User: How does a nanobody grip a surface where hydrophobic side chains lie among lysines, arginines and a few acids? The target is an integrase DNA-binding domain-containing protein from Alteromonadales.

Target: MGLTSSQLQKLLNKIHDKPFELSDRDSLGVRVSAKGKVAWQYRFRINKKSDRVTLGYYPDITIADARLKVPLLRGSVRQIMAEN

Starting nanobody: EVQLVESGGGVVQPGGSLRLSCAASGFTINIGGMYWYRQAAGIERELIASIVLGVLIDYVDSVKGRFTISRDNSENTMYLQMNSLRAEDTGLYYCAKEPSSEEDTGDDLDDLLIVWGQGTLVTVSS

The two are predicted to dock like this:
């Protein structure tokens, strides 16, 4: 089902023991810092190496906004792999 | 070794244009997140433009319509075309790279650890 605003609001600006990650869908997720910064991340794999990029931060980038970026990012990864 | 080298700064009159370059080595520029920051005297660095995975482009409102980020993969170089320059655009301009997953140690810093260039100075004289 994916992430909800209620879940993210409960984590935002809260102290946590250590940073952790939560998955949404389609390789999208968040990394939550110990101080409660919520960073959108897209995970991908190129040449058998996994990596990730930060897309921005919740709530400046909403869940809907983050999800809308995924097709463009997926297309870019496919193009990079095809060029190699 | 990852390195970023900015160039193209200089002195211009208001309304003028400059193109900044960020030459990258030690990684492939279209894989990951790349950024332009600027720093005016007495102010913290400000993110002004980003390009993520070569395709997701964003700007801060104060430069939208005036600045254009781009890249040339064959030269492994990112650019910032700056048009309609104003006095408030004066500052030291940095390019920056988000660390890869392999470079991420899991440390919980207030800001992401970012690889920086040395900066290039832009002066818009009135």
């Amino acid at each position: 089902m994916g992430l909800t605003s209620s879940q993210l609001q409960k984590l935002l600006n809260k102290i946590h023991d250590k940073p952790f990650e939560l998955s949404d869908r389609d390789s999208l997720g968040v990394r939550v810092s110990a101080k409660g910064k919520v960073a959108w991340q897209y995970r991908f794999r190129i040449n058998k190496k996994s990596d990730r990029v930060t897309l921005g931060y919740y709530p400046d980038i909403t869940i809907a906004d983050a999800r809308l970026k995924v097709p463009l990012l997926r297309g870019s990864v496919r193009q990079i792999m095809a060029e190699n | 070794e990852v390195q970023l080298v900015e160039s193209g700064g200089g002195v211009v009159q208001p309304g003028g244009s400059l193109r900044l370059s960020c030459a990258a080595s030690g990684f492939t520029i279209n894989i990951g997140g790349m950024y332009w920051y600027r720093q005016a005297a007495g102010i913290e660095r400000e993110l002004i433009a980003s390009i993520v995975l070569g395709v997701l482009i964003d700007y801060v409102d104060s430069v939208k319509g005036r600045f254009t980020i781009s890249r040339d993969n064959s030269e492994n170089t990112m650019y910032l075309q700056m048009n309609s320059l104003r006095a408030e655009d004066t500052g030291l301009y940095y390019c920056a790279k988000e660390p890869s997953s392999e470079e991420d140690t899991g440390d919980d810093l207030d800001d992401l650890l970012i690889v920086w260039g040395q900066g290039t100075l832009v002066t818009v004289s009135s």

Expert: It has to cover nonpolar surface without stranding charged groups away from water or a partner. All the binding effects and structures described here are computed predictions, with no laboratory measurement behind them. Numbering is sequential along each chain, and each step is compared with the parent sequence, the best design up to that point.

User: What does D111->Y do in CDR3?

Expert: Predicted affinity is about the same. D111 forms a salt bridge with target K37, whereas tyrosine finds no lasting partner, which suggests that this charge pair contributes little. The parent sequence stays.

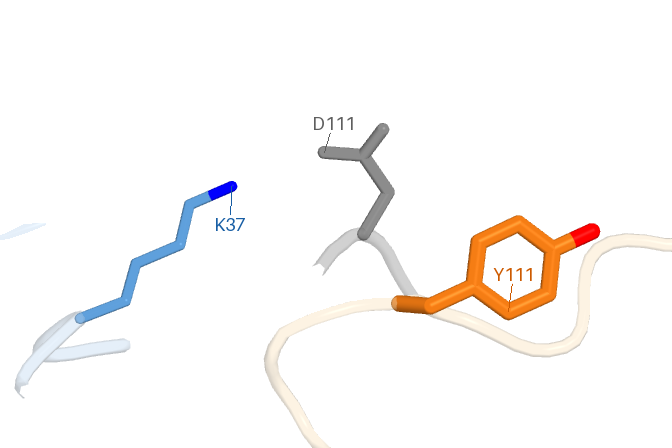
D111->Y beside target K37, with the old side chain gray, the new one orange and target residues blue. Throughout, dashed lines are the polar contacts of just the one model drawn; the text goes by what most predictions agree on, which may be fewer bonds.

User: What about I31->Y/V55->F, in CDR1 and CDR2?

Expert: This is a poorer predicted binder, and it is set aside. I31 nestles against target F44, I46 and I80, while tyrosine keeps only I80. V55 rests on target L72 and S76, and phenylalanine holds neither. The pose shifts: binder Y35 and Y37 gain hydrogen bonds to target T54 and Y57, but binder N30, L53 and L56 lose contacts along the target's helix. The rings may be too bulky, though this step cannot separate their effects.

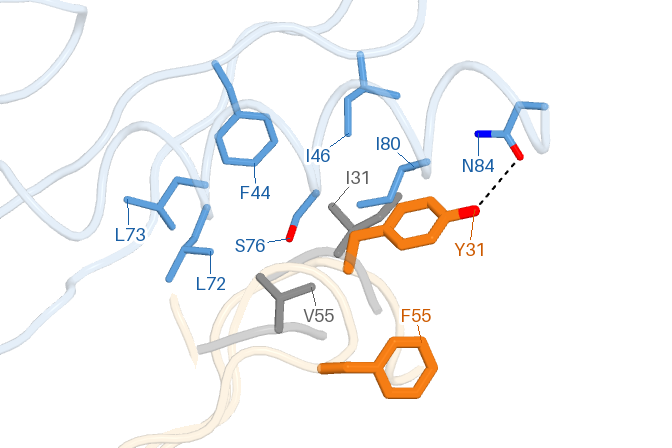
I31->Y/V55->F, with target residues including F44, I46, L72, S76 and I80.

User: And V55->E alone?

Expert: Predicted affinity is far lower, so valine stays. Glutamate gives up the packing on target L72 and S76. Binder L53 gains packing on target S76 and I80 but loses its backbone hydrogen bond to S76, while binder N30 and L56 leave target I80 and K69. A compact nonpolar side chain probably seats CDR2 against this helix in a way that a long, charged one cannot.

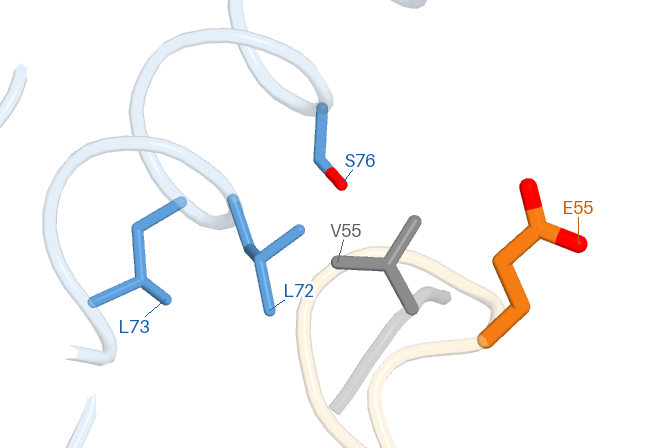
V55->E beside target L72, L73 and S76.

User: How does S101->E fare in CDR3?

Expert: It gives a better predicted binder and becomes the parent sequence. Serine hydrogen-bonds to target D51 and the backbone of R52. Glutamate keeps the backbone hydrogen bond to D51, lies against R52 and reaches target R43 for a salt bridge. That pairing plausibly outweighs both the nearby negative charges of target E21 and D51 and the loss of binder D104's bridge to R31 and packing on R52.

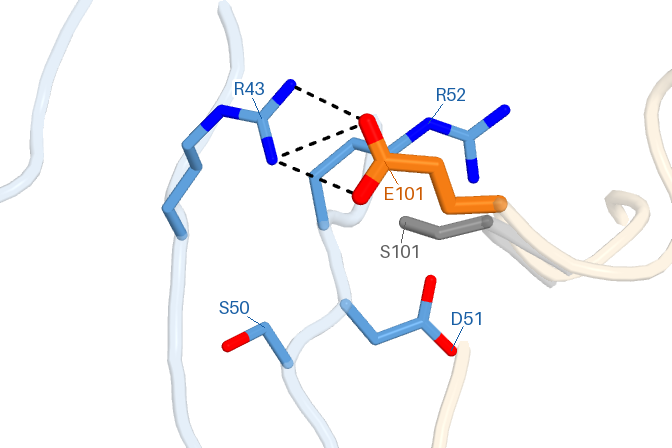
S101->E among target R43, S50, D51 and R52.

User: What happens with D107->E, further along the loop?

Expert: Predicted affinity hardly moves, and the mutation is not kept. Aspartate only grazes target P19 and R31, and glutamate only grazes R31, so the longer acid finds no firm partner.

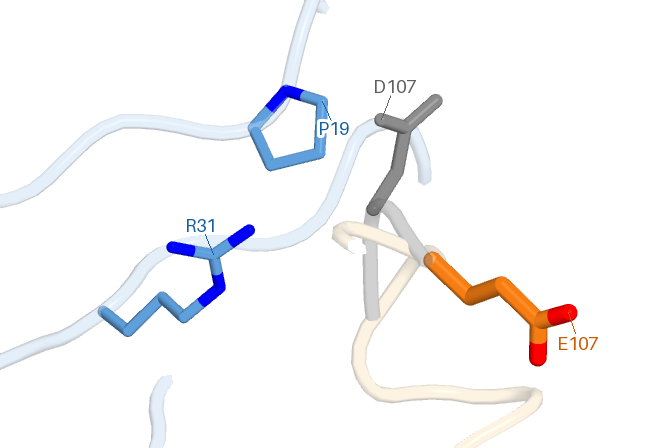
D107->E near target P19 and R31.

User: And D107->F at the same position?

Expert: It is a comparable predicted binder, so D107 remains. The ring lies against target R31 and R52, as aromatics often do with arginine, while binder L53 loses contact with target V77. Added packing need not bring a net gain.

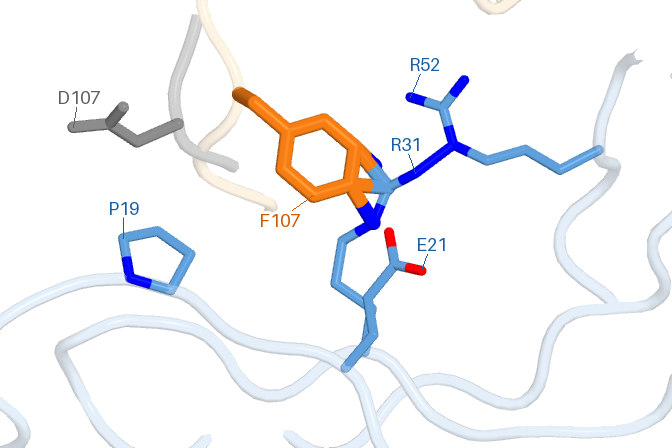
D107->F with target P19, E21, R31 and R52.

User: What comes of P99->A in CDR3?

Expert: Predicted affinity is higher, and A99 joins E101 in the parent sequence. Proline and alanine make the same backbone hydrogen bond to target R52, so the contacts do not explain the gain. Removing proline's ring may let the loop settle more comfortably along the target's strand.

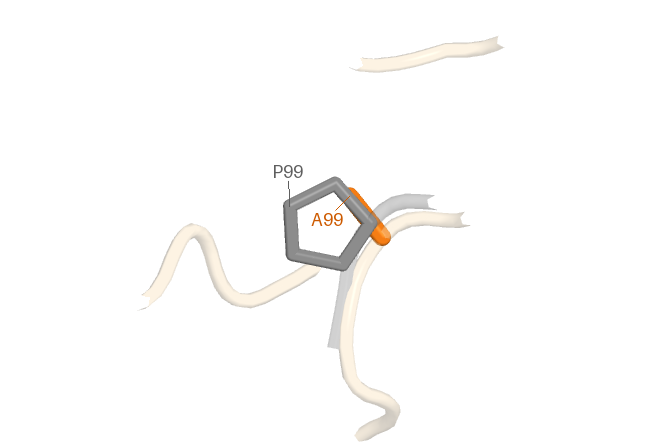
P99->A, with no target residue near enough to be drawn.

User: How about Y35->P in CDR1?

Expert: The result is a poorer predicted binder, and tyrosine is retained. Y35 merely brushes target T54, and proline makes no stable contact, although binder D108 gains packing on target P19. The cost may be structural, since proline removes a backbone hydrogen-bond donor and could disturb the nanobody's fold.

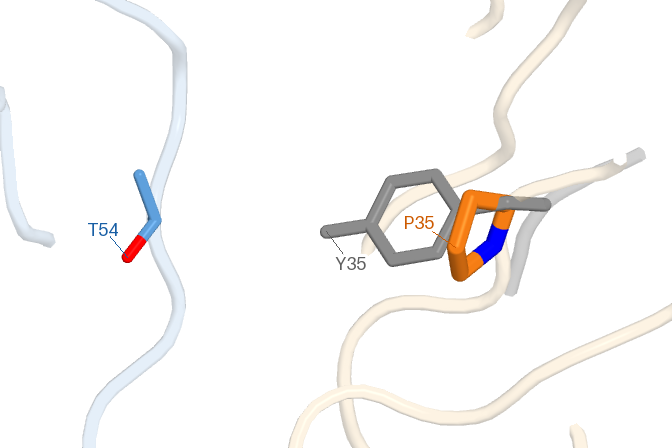
Y35->P beside target T54.

User: What do T28->D/G33->A do together in CDR1?

Expert: Predicted affinity is higher, and both enter the parent sequence. Position 28 has no steady partner before or after, position 33 only skims target V53 either way, and binder N30 loses its packing on target I80. The contacts leave the gain unexplained. Alanine might stiffen the loop, or aspartate might suit the target's positive charge, but neither can be credited alone.

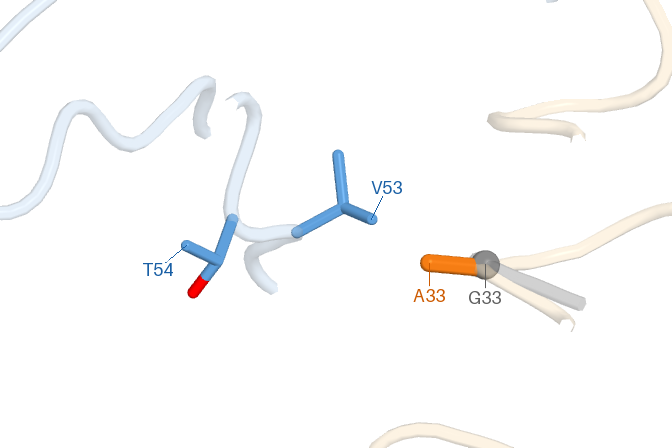
G33->A near target V53 and T54.

User: And the neighbouring G32->A?

Expert: Predicted affinity is essentially unchanged, so G32 stays. Either residue lightly touches target V53. Binder A33 now packs against that valine, with no evident benefit.

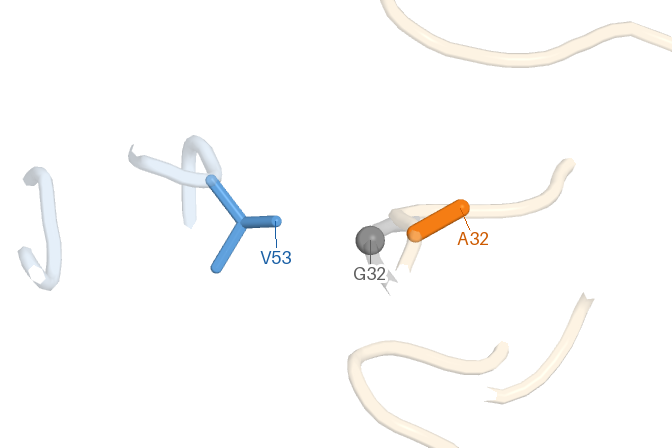
G32->A beside target V53.

User: What does reversing a CDR3 charge with D110->K do?

Expert: It leaves a similar predicted binder and is not carried forward. In the parent sequence, D110 sits against target S33 and A34 and hydrogen-bonds to the A34 backbone. Lysine gives this up and only brushes target R31, so those contacts appear dispensable.

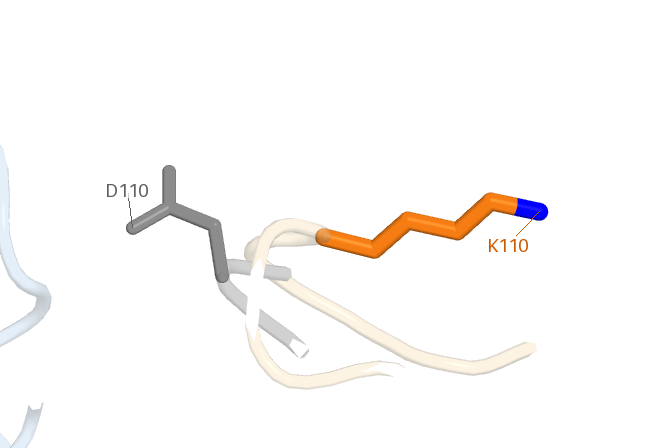
D110->K, with the old binder laid onto the new pose and no target residue close enough to draw.

User: What about E102->Q?

Expert: Predicted affinity holds level, and the parent sequence is unchanged. The neutral amide loses the salt bridge from E102 to target K49 and finds no replacement. Water competes for charged groups, which may explain why this pair is worth so little.

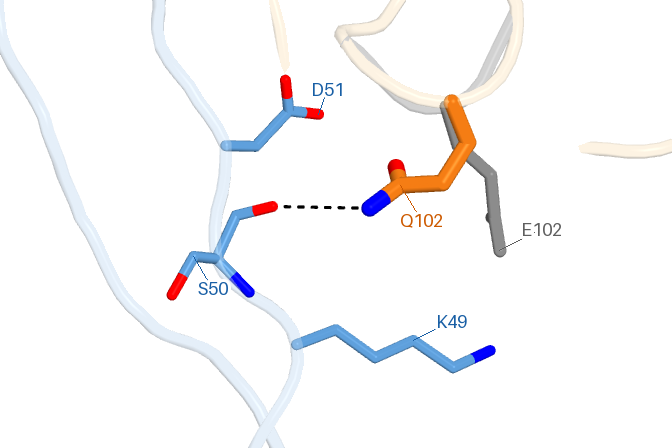
E102->Q with target K49, S50 and D51.

User: How does D58->W/L109->E turn out?

Expert: The pair makes no appreciable difference to predicted affinity, and neither is kept. Position 58, in CDR2, has no lasting target contact as aspartate or tryptophan. In CDR3, the backbone hydrogen bond from L109 to target R31 fades to a glancing touch with glutamate.

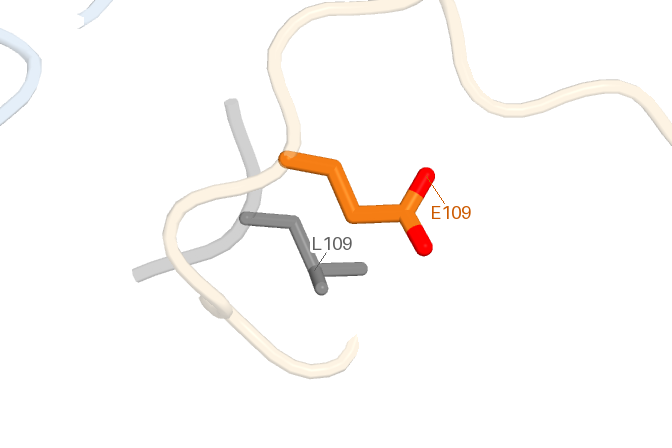
L109->E, with no target residue within drawing range.

User: What follows from shortening a CDR3 acid with E98->D?

Expert: This is a far poorer predicted binder, so E98 stays. Glutamate lies across target V53 and T54 and hydrogen-bonds to both the backbone and side chain of T54. Aspartate keeps the T54 interactions but loses V53. Elsewhere, binder D110 loses its packing on target S33 and its hydrogen bond to A34, and new salt bridges from binder D58 and D104 to target K69 and R31 do not compensate. Glutamate's extra methylene probably provides both packing and the spacing that lets the loop sit well.

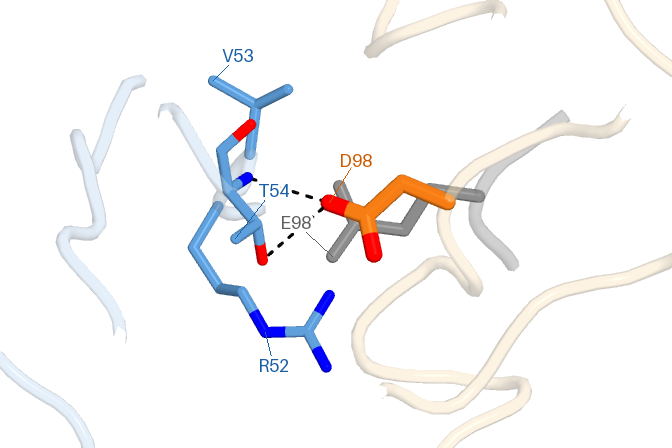
E98->D against target R52, V53 and T54.

User: And V52->F in CDR2?

Expert: Predicted affinity is about equal, and valine remains. V52 contacts target V53, while phenylalanine reaches target L55 as well. There seems to be room for a ring here, but no reward for it.

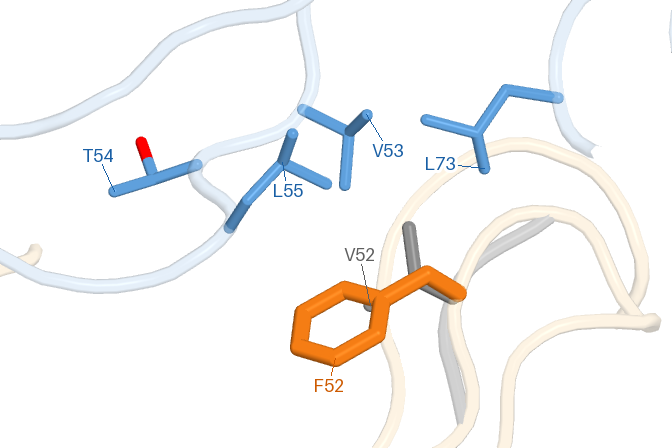
V52->F among target V53, T54, L55 and L73.

User: What does D107->L do?

Expert: It is neither a better nor a poorer predicted binder, and it is not adopted. Aspartate's faint contact with target R31 disappears with leucine. As acidic, aromatic and aliphatic residues fare alike, this position looks permissive.

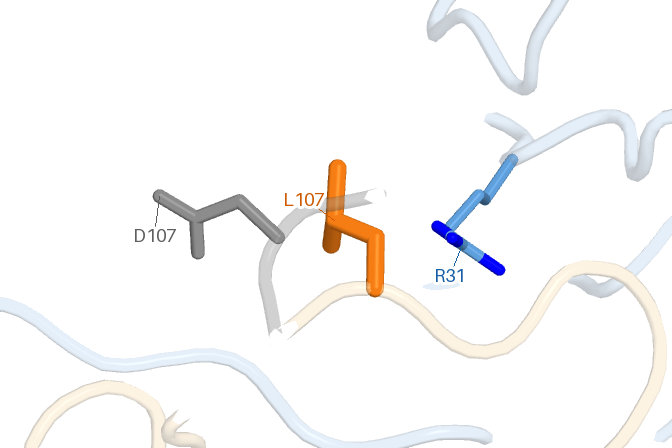
D107->L near target R31.

User: And L109->V?

Expert: Predicted affinity stays much the same, and leucine is retained. Both residues hydrogen-bond to target R31 through the backbone, an interaction that evidently survives the smaller side chain.

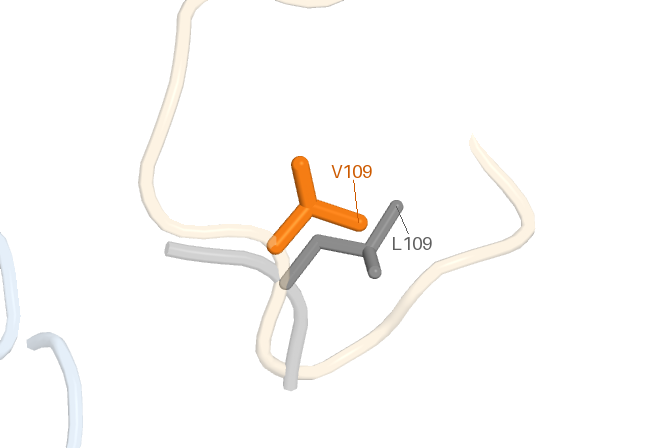
L109->V, with no target residue close enough to appear.

User: Which design comes out best overall?

Expert: The one carrying T28->D/G33->A/P99->A/S101->E. It is a far better predicted binder than the start, and its interface is modelled with confidence.

Its sequence: EVQLVESGGGVVQPGGSLRLSCAASGFDINIGAMYWYRQAAGIERELIASIVLGVLIDYVDSVKGRFTISRDNSENTMYLQMNSLRAEDTGLYYCAKEASEEEDTGDDLDDLLIVWGQGTLVTVSS

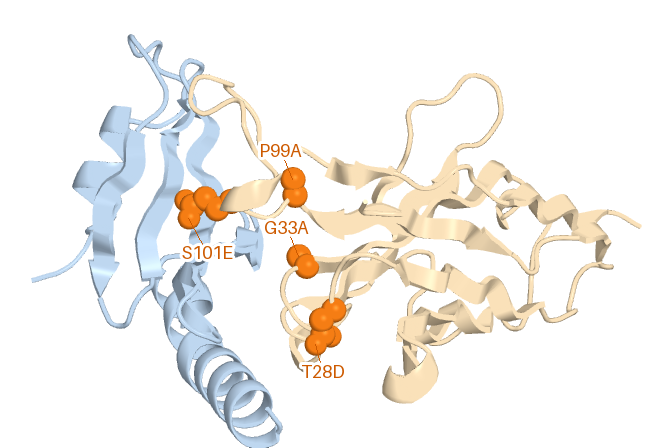
The whole final complex, with the target pale blue, the binder pale orange and side chains that differ from the start as orange spheres.

User: So what does this target want from a binder?

Expert: The predictions favor aliphatic side chains over its nonpolar face. Binder I31 covers target F44, I46 and I80, binder L53 sits among target Y42, F44, V53, L73 and V77, and binder V55 and L56 line the helix. The two leucines are never varied, so their role is inferred from contacts alone.

Along the target's strands, the predictions favor glutamate at binder position 98 to span target V53 and T54, alanine over proline at 99, and glutamate at 101 to reach target R43. Binder D28 and A33 are favored as a pair. Positions 32, 52, 102, 107 and 109 to 111 tolerate the substitutions tried, even where a salt bridge is lost, so a charge's placement seems to matter more than the loop's overall acidity.

The changes to avoid, by these predictions, are glutamate at binder position 55, aromatic rings at 31 and 55 together, proline at 35 and the shorter acid at 98.